# Substitutions at a nanobody interface with a PqqD family protein

The target is a PqqD family protein from Methanothrix, possibly a single domain of it. The binder is a 126-residue nanobody, numbered sequentially rather than by an antibody scheme.

Target sequence: MDTKETIHKCSNIKRRDTGSHLILFSLDTGMLLEFNFTAKFIWDICDGRTVEDIQALYAQEFEIGMDDAKSDVEDIIQILKTKGYVS

Starting nanobody: QVQLQESGGGLVMTGGSLRLSCAVSGRTSRISAVAWFRQAPGKEREFVSGMIWLYGTTYSADSVKDRFTISRDKTKNTVYLQMNSLKPEDTAVYYCAAEVPARIFSIYSPEAYDYWGQGTQVTVSS

Predicted structure:
């Protein structure tokens, strides 16, 4: 994954935030995804940031080592790209 | 890399109280949340109550939210489930479980949890 590429949220995503987790519904695909608290953070900060910046913010917020943070963020961003939630 | 050990189960009369403990050890940086599940005989495991590990925010099933309280001792890596006003339908094996960070899964589903304790039996008699 190109970690210098900037991530942009797609339009037509409906959001429900319960405080402890997040639900996203794509109006374009009809798909629903449920995010745990840390995945919710990645979604909430990703728009307009590079993958590298998302990884740094995520690692700092949750006191996660950078190797784990890179893997965690790349996994989430790849899912969101594949399913049409980000570009 | 994360180990969980439940304790505090036992026999209690209807209307009574019991406090369960979950000792958490290992690599706590790989914990997003700790939750209690329970499984009654012949039933699927069901979510009871959970806590966001770093922030302490709690979330509970509607059926228990007025009677059960999840908490954590900040000086220990121990999570508690205080169970009050116990009913026979609360009889089950109670499991402590830990969820890793960055999951796209329902936090109410057992499949979202990567580490499990062995369980502790709670029996509520009439």

The target site combines a strand (Leu33 to Phe35), the adjoining Asn36, and helices bearing hydrophobic residues (Phe37, Phe62, Ile76, Ile79) and acidic ones (Glu61, Asp68, Asp72). All structures and outcomes are computed, with designs scored on their predicted interfaces and none tested experimentally. Each trial modifies the baseline, the best design so far, and every substitution is in the nanobody.

## Trial 1. Positions 55 and 104

Tyr55→Leu with Ile104→Pro gives a large predicted loss. In the baseline, Tyr55 of CDR2 rests on target Phe37 and hydrogen-bonds to Glu61, while Ile104 of CDR3 meets target Leu33, Phe35, Ile76 and Ile79. The variant has no reliable placement, and either change could be responsible.

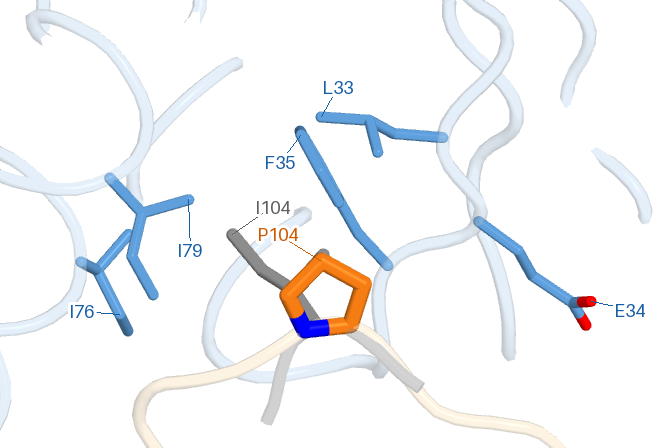
Ile104→Pro near target Leu33, Phe35, Ile76 and Ile79, with the old side chain gray, the new one orange and target residues blue. Each close-up shows one of several predicted models, with close polar atoms joined by dashes; the discussion ignores those that don't recur across predictions.

## Trial 2. Positions 101 and 102

Pro101→Phe with Ala102→Gly is computed to be strongly unfavorable. Within CDR3, Pro101 lies against target Thr38 and Ile64, and Ala102 touches Asp72 and Ile76 while its backbone bonds to Thr38. Added bulk or the missing methyl group may explain why no dependable complex emerges.

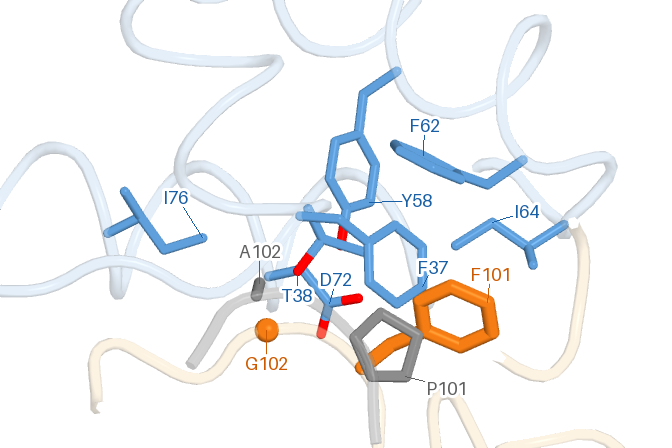
Pro101→Phe and Ala102→Gly near target Thr38, Ile64, Asp72 and Ile76.

## Trial 3. Positions 100 and 101

Val100→Asn with Pro101→Gln is far inferior by the score. The Val100 backbone normally bonds to target Asn36. Two polar side chains may disturb this closely fitted stretch of CDR3, but the variant's placement is too uncertain to tell.

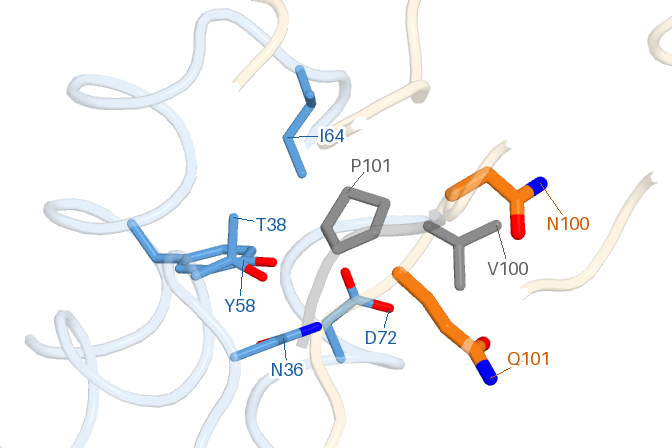
Val100→Asn and Pro101→Gln near target Asn36, Thr38 and Ile64.

## Trial 4. Position 55

Tyr55→Leu alone is predicted to diminish binding. Leucine still covers target Phe37 but has no hydroxyl for Glu61, which suggests that this hydrogen bond matters. The loss is milder than in trial 1, implying that Pro104 added to the damage there.

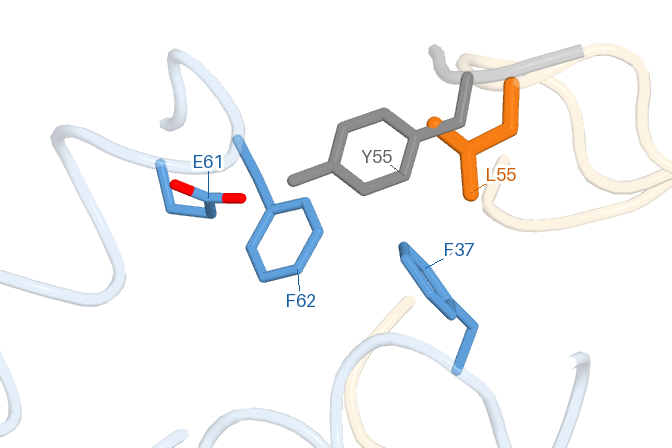
Tyr55→Leu near target Phe37, Glu61 and Phe62.

## Trial 5. Positions 30 and 104

A large predicted loss follows Arg30→Phe with Ile104→Leu. Arg30 of CDR1 lies along target Asp68 and forms a salt bridge with Asp72, which phenylalanine cannot do. Leucine keeps the hydrophobicity of Ile104 but alters its branching. With no trustworthy pose, the effects cannot be separated.

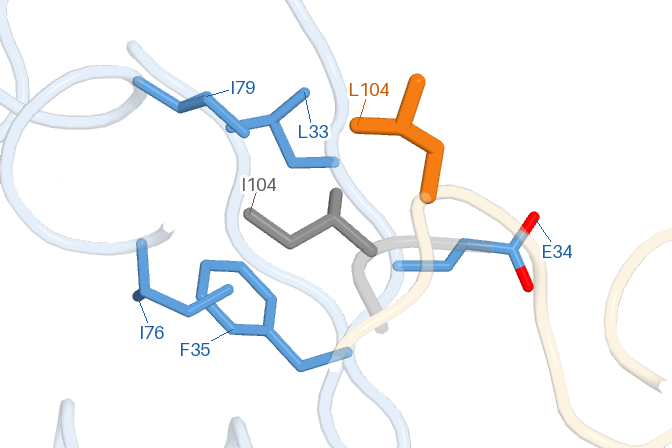
Ile104→Leu, overlaid on the baseline pose, near target Leu33, Phe35, Ile76 and Ile79.

## Trial 6. Position 54

Leu54→His is computed to be unfavorable. Leucine in CDR2 contacts target Phe62; histidine keeps that contact, bonds to the Phe62 backbone and reaches Glu63. Elsewhere, nanobody Ser32 gains a hydrogen bond to target Thr38, but nanobody Ile107 loses touch with target Ser20 and Asn36. That loss may outweigh the additions.

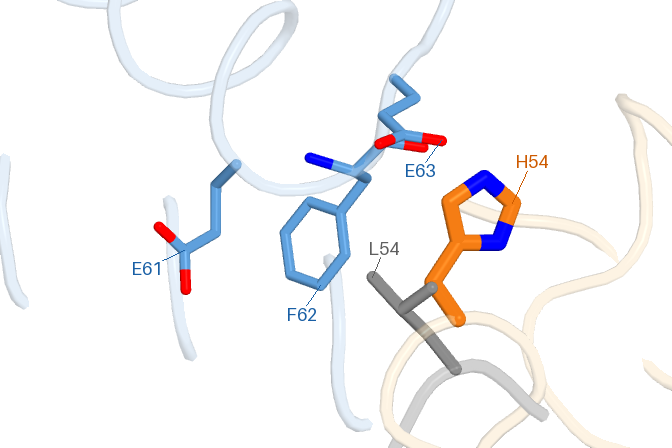
Leu54→His near target Glu61, Phe62 and Glu63.

## Trial 7. Position 30

Arg30→His is predicted to diminish binding sharply. Histidine is shorter and mostly uncharged, so it is unlikely to preserve the salt bridge to target Asp72. No credible arrangement of the complex is found.

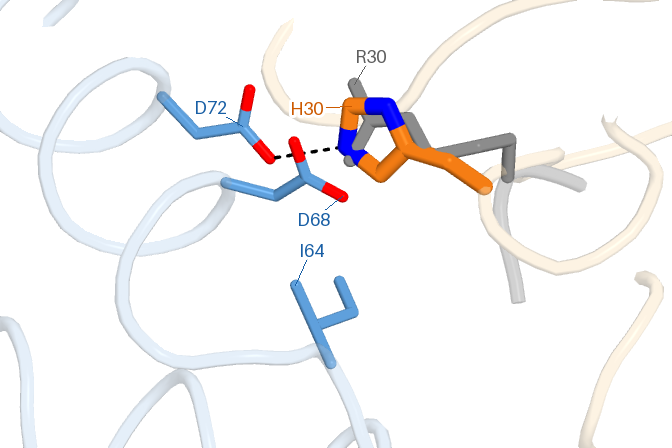
Arg30→His near target Ile64, Asp68 and Asp72.

## Trial 8. Position 106

Ser106→Arg is much inferior by the score, and its pose is unresolved. Ser106 of CDR3 hydrogen-bonds to target Glu34. Arginine could in principle pair with that carboxylate, so its length may be the obstacle.

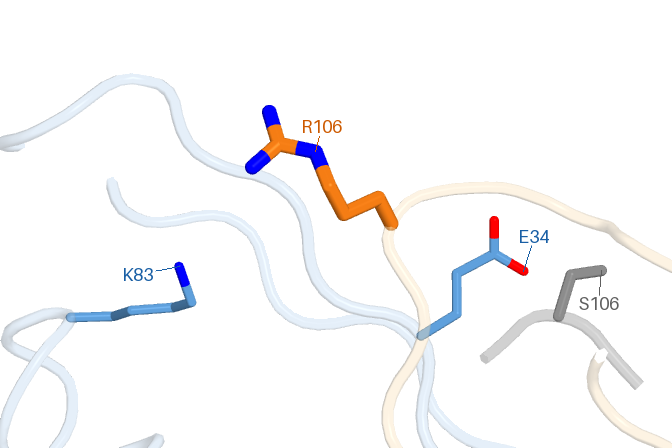
Ser106→Arg, overlaid on the baseline pose, near target Glu34 and Lys83.

## Trial 9. Positions 52 and 59

Ile52→Met with Tyr59→Asn produces a large predicted loss. These CDR2 residues lie against target Phe37 and Ser20, respectively. A more flexible chain at the first position or a smaller one at the second might loosen the packing, though the variant cannot be placed reliably.

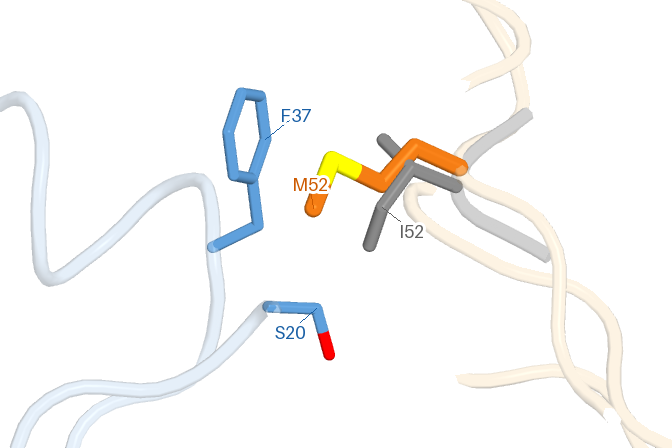
Ile52→Met near target Ser20 and Phe37.

## Trial 10. Positions 30 and 105

Arg30→His with Phe105→Ser is predicted to boost binding, and both substitutions enter the baseline. His30 exchanges the salt bridge to target Asp72 for a hydrogen bond and touches Ile64 as well as Asp68. Ser105 of CDR3 retains the main-chain hydrogen bond that phenylalanine made with target Glu34.

Comparison with trial 7 shows that Ser105 turns His30 from a large loss into part of a gain. The unchanged contact at position 105 does not explain this, and serine is not tried alone.

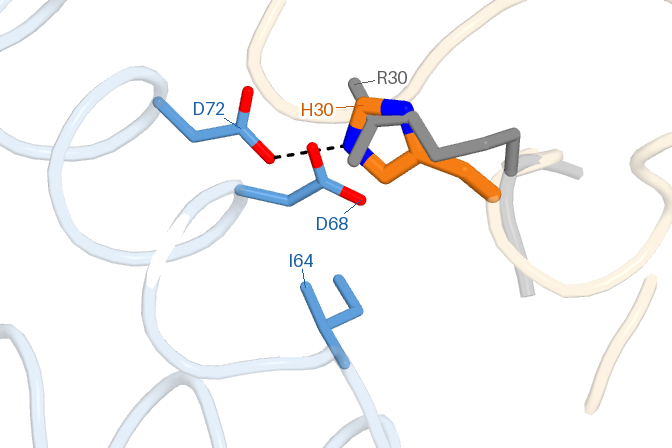
Arg30→His near target Ile64, Asp68 and Asp72.

## Trial 11. Position 105

Ser105→Tyr is computed to be highly unfavorable and leaves the binding mode undetermined. Ser105 engages target Glu34 only through its backbone. Together with trial 7, this suggests that an aromatic ring here is poorly tolerated when His30 is present.

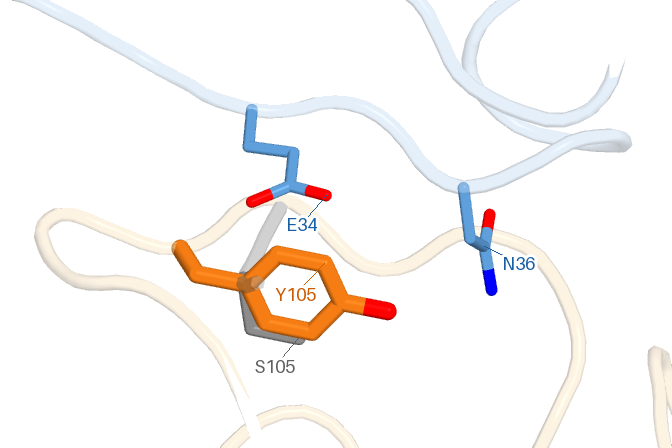
Ser105→Tyr near target Glu34 and Asn36.

## Trial 12. Position 55

Tyr55→Trp brings a large predicted loss, with no convincing pose. Tyrosine now sits against target Phe37 and Phe62 while bonding to Glu61. Tryptophan, like leucine, lacks the hydroxyl, and its wider ring may also fit poorly.

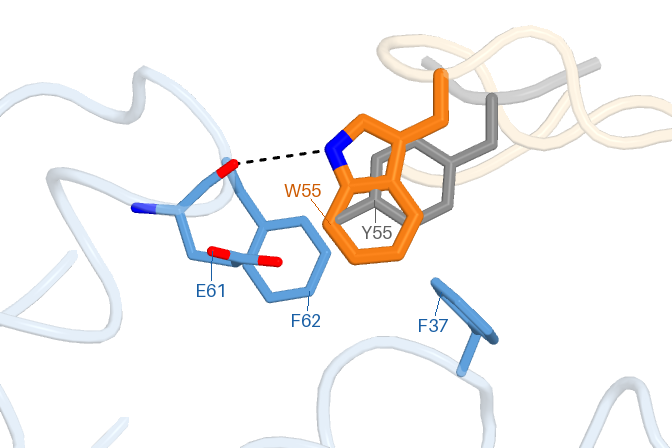
Tyr55→Trp near target Phe37, Glu61 and Phe62.

## Trial 13. Position 30

By the score, His30→Ile is far inferior. Isoleucine cannot reproduce the hydrogen bond to target Asp72 and would bring a nonpolar group close to Asp68. This mismatch plausibly accounts for the lack of a well-defined complex.

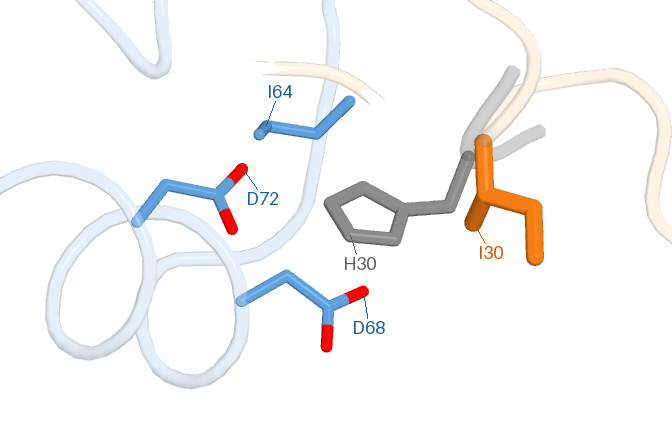
His30→Ile near target Ile64, Asp68 and Asp72.

## Trial 14. Position 105

Ser105→Asn is predicted to diminish binding. The main-chain bond to target Glu34 survives, so the contacts offer no explanation. Alongside His30, the trend fits a preference for small size: serine ranks first, asparagine next and the aromatic residues last.

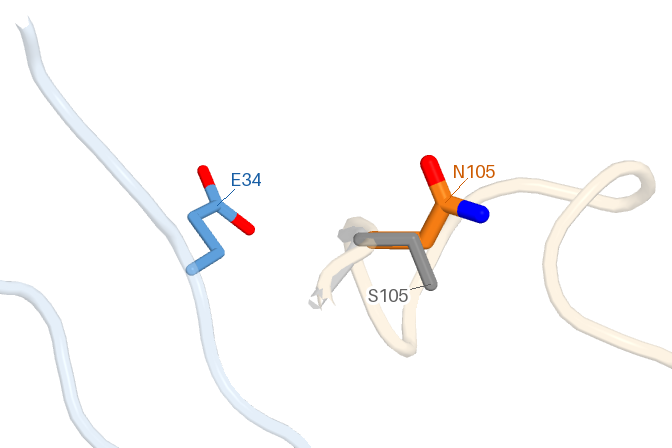
Ser105→Asn near target Glu34.

## Trial 15. Positions 104 and 106

Ile104→Gly with Ser106→Lys is computed to be very unfavorable. Glycine removes the side chain that covers the target's hydrophobic patch around Phe35 and Ile76, and lysine replaces a short partner for Glu34 with a long one. Either could underlie the failure to find a reliable pose.

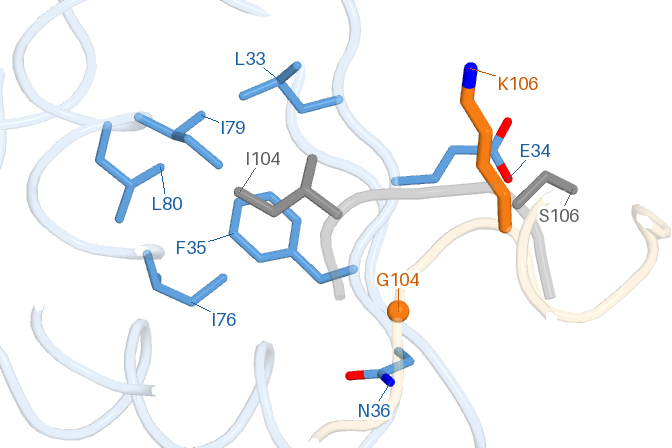
Ile104→Gly and Ser106→Lys, overlaid on the baseline pose, near target Glu34, Phe35, Ile76 and Ile79.

## Trial 16. Position 54

Leu54→His yields a predicted gain and is carried forward. As in trial 6, histidine adds a bond to the backbone of target Phe62 and a contact with Glu63. This time, with His30 and Ser105 present, no contacts are lost elsewhere, which may let the local benefit prevail.

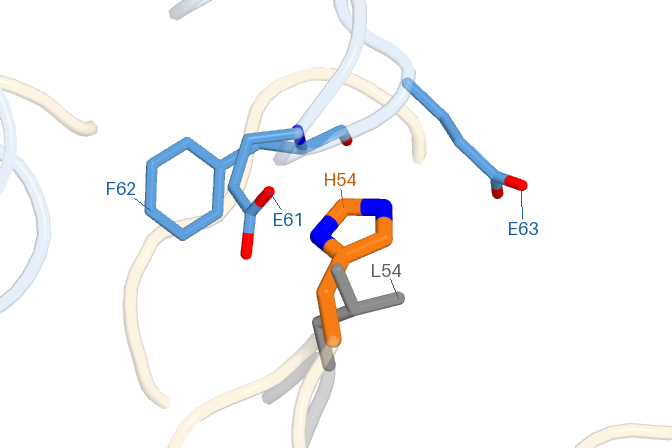
Leu54→His near target Glu61, Phe62 and Glu63.

## Trial 17. Position 101

Pro101→Gly is superior by the score and is retained. Proline's packing on target Thr38 and Ile64 gives way to backbone hydrogen bonds with Asn36 and Thr38. Nanobody Ala102 now packs against target Thr38 and Ala39, and its backbone bond moves from Thr38 to Asp72. Bonds from nanobody Ser32 to target Thr38 and from nanobody Val100 to target Asn36 disappear.

Glycine's flexibility and free amide hydrogen probably let the loop settle closer. The larger phenylalanine and glutamine accompanied losses, although neither was tried alone.

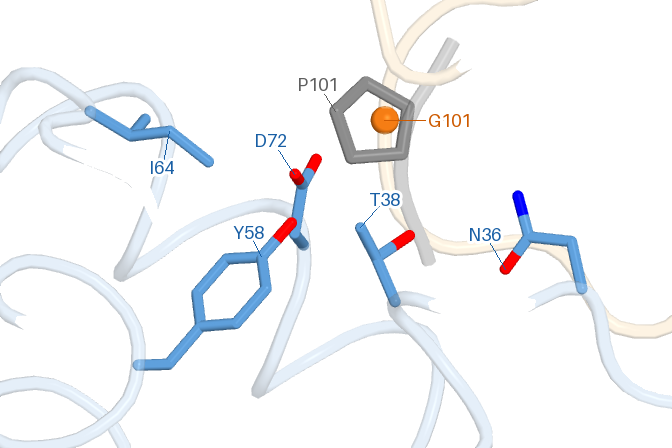
Pro101→Gly near target Asn36, Thr38, Ile64 and Asp72.

## The resulting design

The best design carries Arg30→His, Leu54→His, Pro101→Gly and Phe105→Ser. It is far superior to the start by the score, and its interface is predicted with confidence. In this model, the His54 hydrogen bond goes to the backbone of target Glu61, and Ser106 no longer bonds to Glu34.

Final nanobody: QVQLQESGGGLVMTGGSLRLSCAVSGRTSHISAVAWFRQAPGKEREFVSGMIWHYGTTYSADSVKDRFTISRDKTKNTVYLQMNSLKPEDTAVYYCAAEVGARISSIYSPEAYDYWGQGTQVTVSS

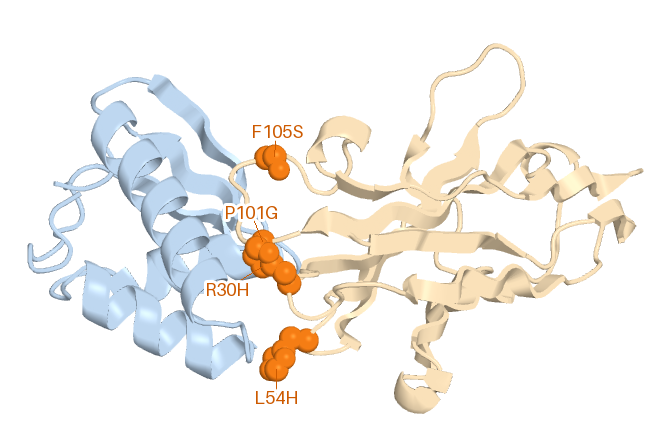
The final complex, with the target pale blue, the nanobody pale orange and substituted side chains as orange spheres.

## What the target asks of a binder

The predictions favor a CDR3 that follows target Glu34 to Thr38 through the backbone hydrogen bonds of Gly101, Arg103 and Ser105, with small residues at 101 and, given His30, at 105. Nanobody Ile104 covers target Leu33, Phe35, Ile76, Ile79 and Leu80. Every variant replacing it fares badly, though each carries a second change.

On the target helices, the models favor Tyr55 for combining aromatic packing on Phe37 and Phe62 with a hydroxyl for Glu61. Target Asp72 calls for a hydrogen-bond donor at nanobody position 30, and Asp68 pairs with nanobody Arg27 in both the starting and final designs.

The predictions argue against nonpolar residues at 30, leucine or tryptophan at 55, and long basic chains at 106. Histidine at 30 or 54 is favored only in combination, as each is a predicted loss when added alone to the starting design.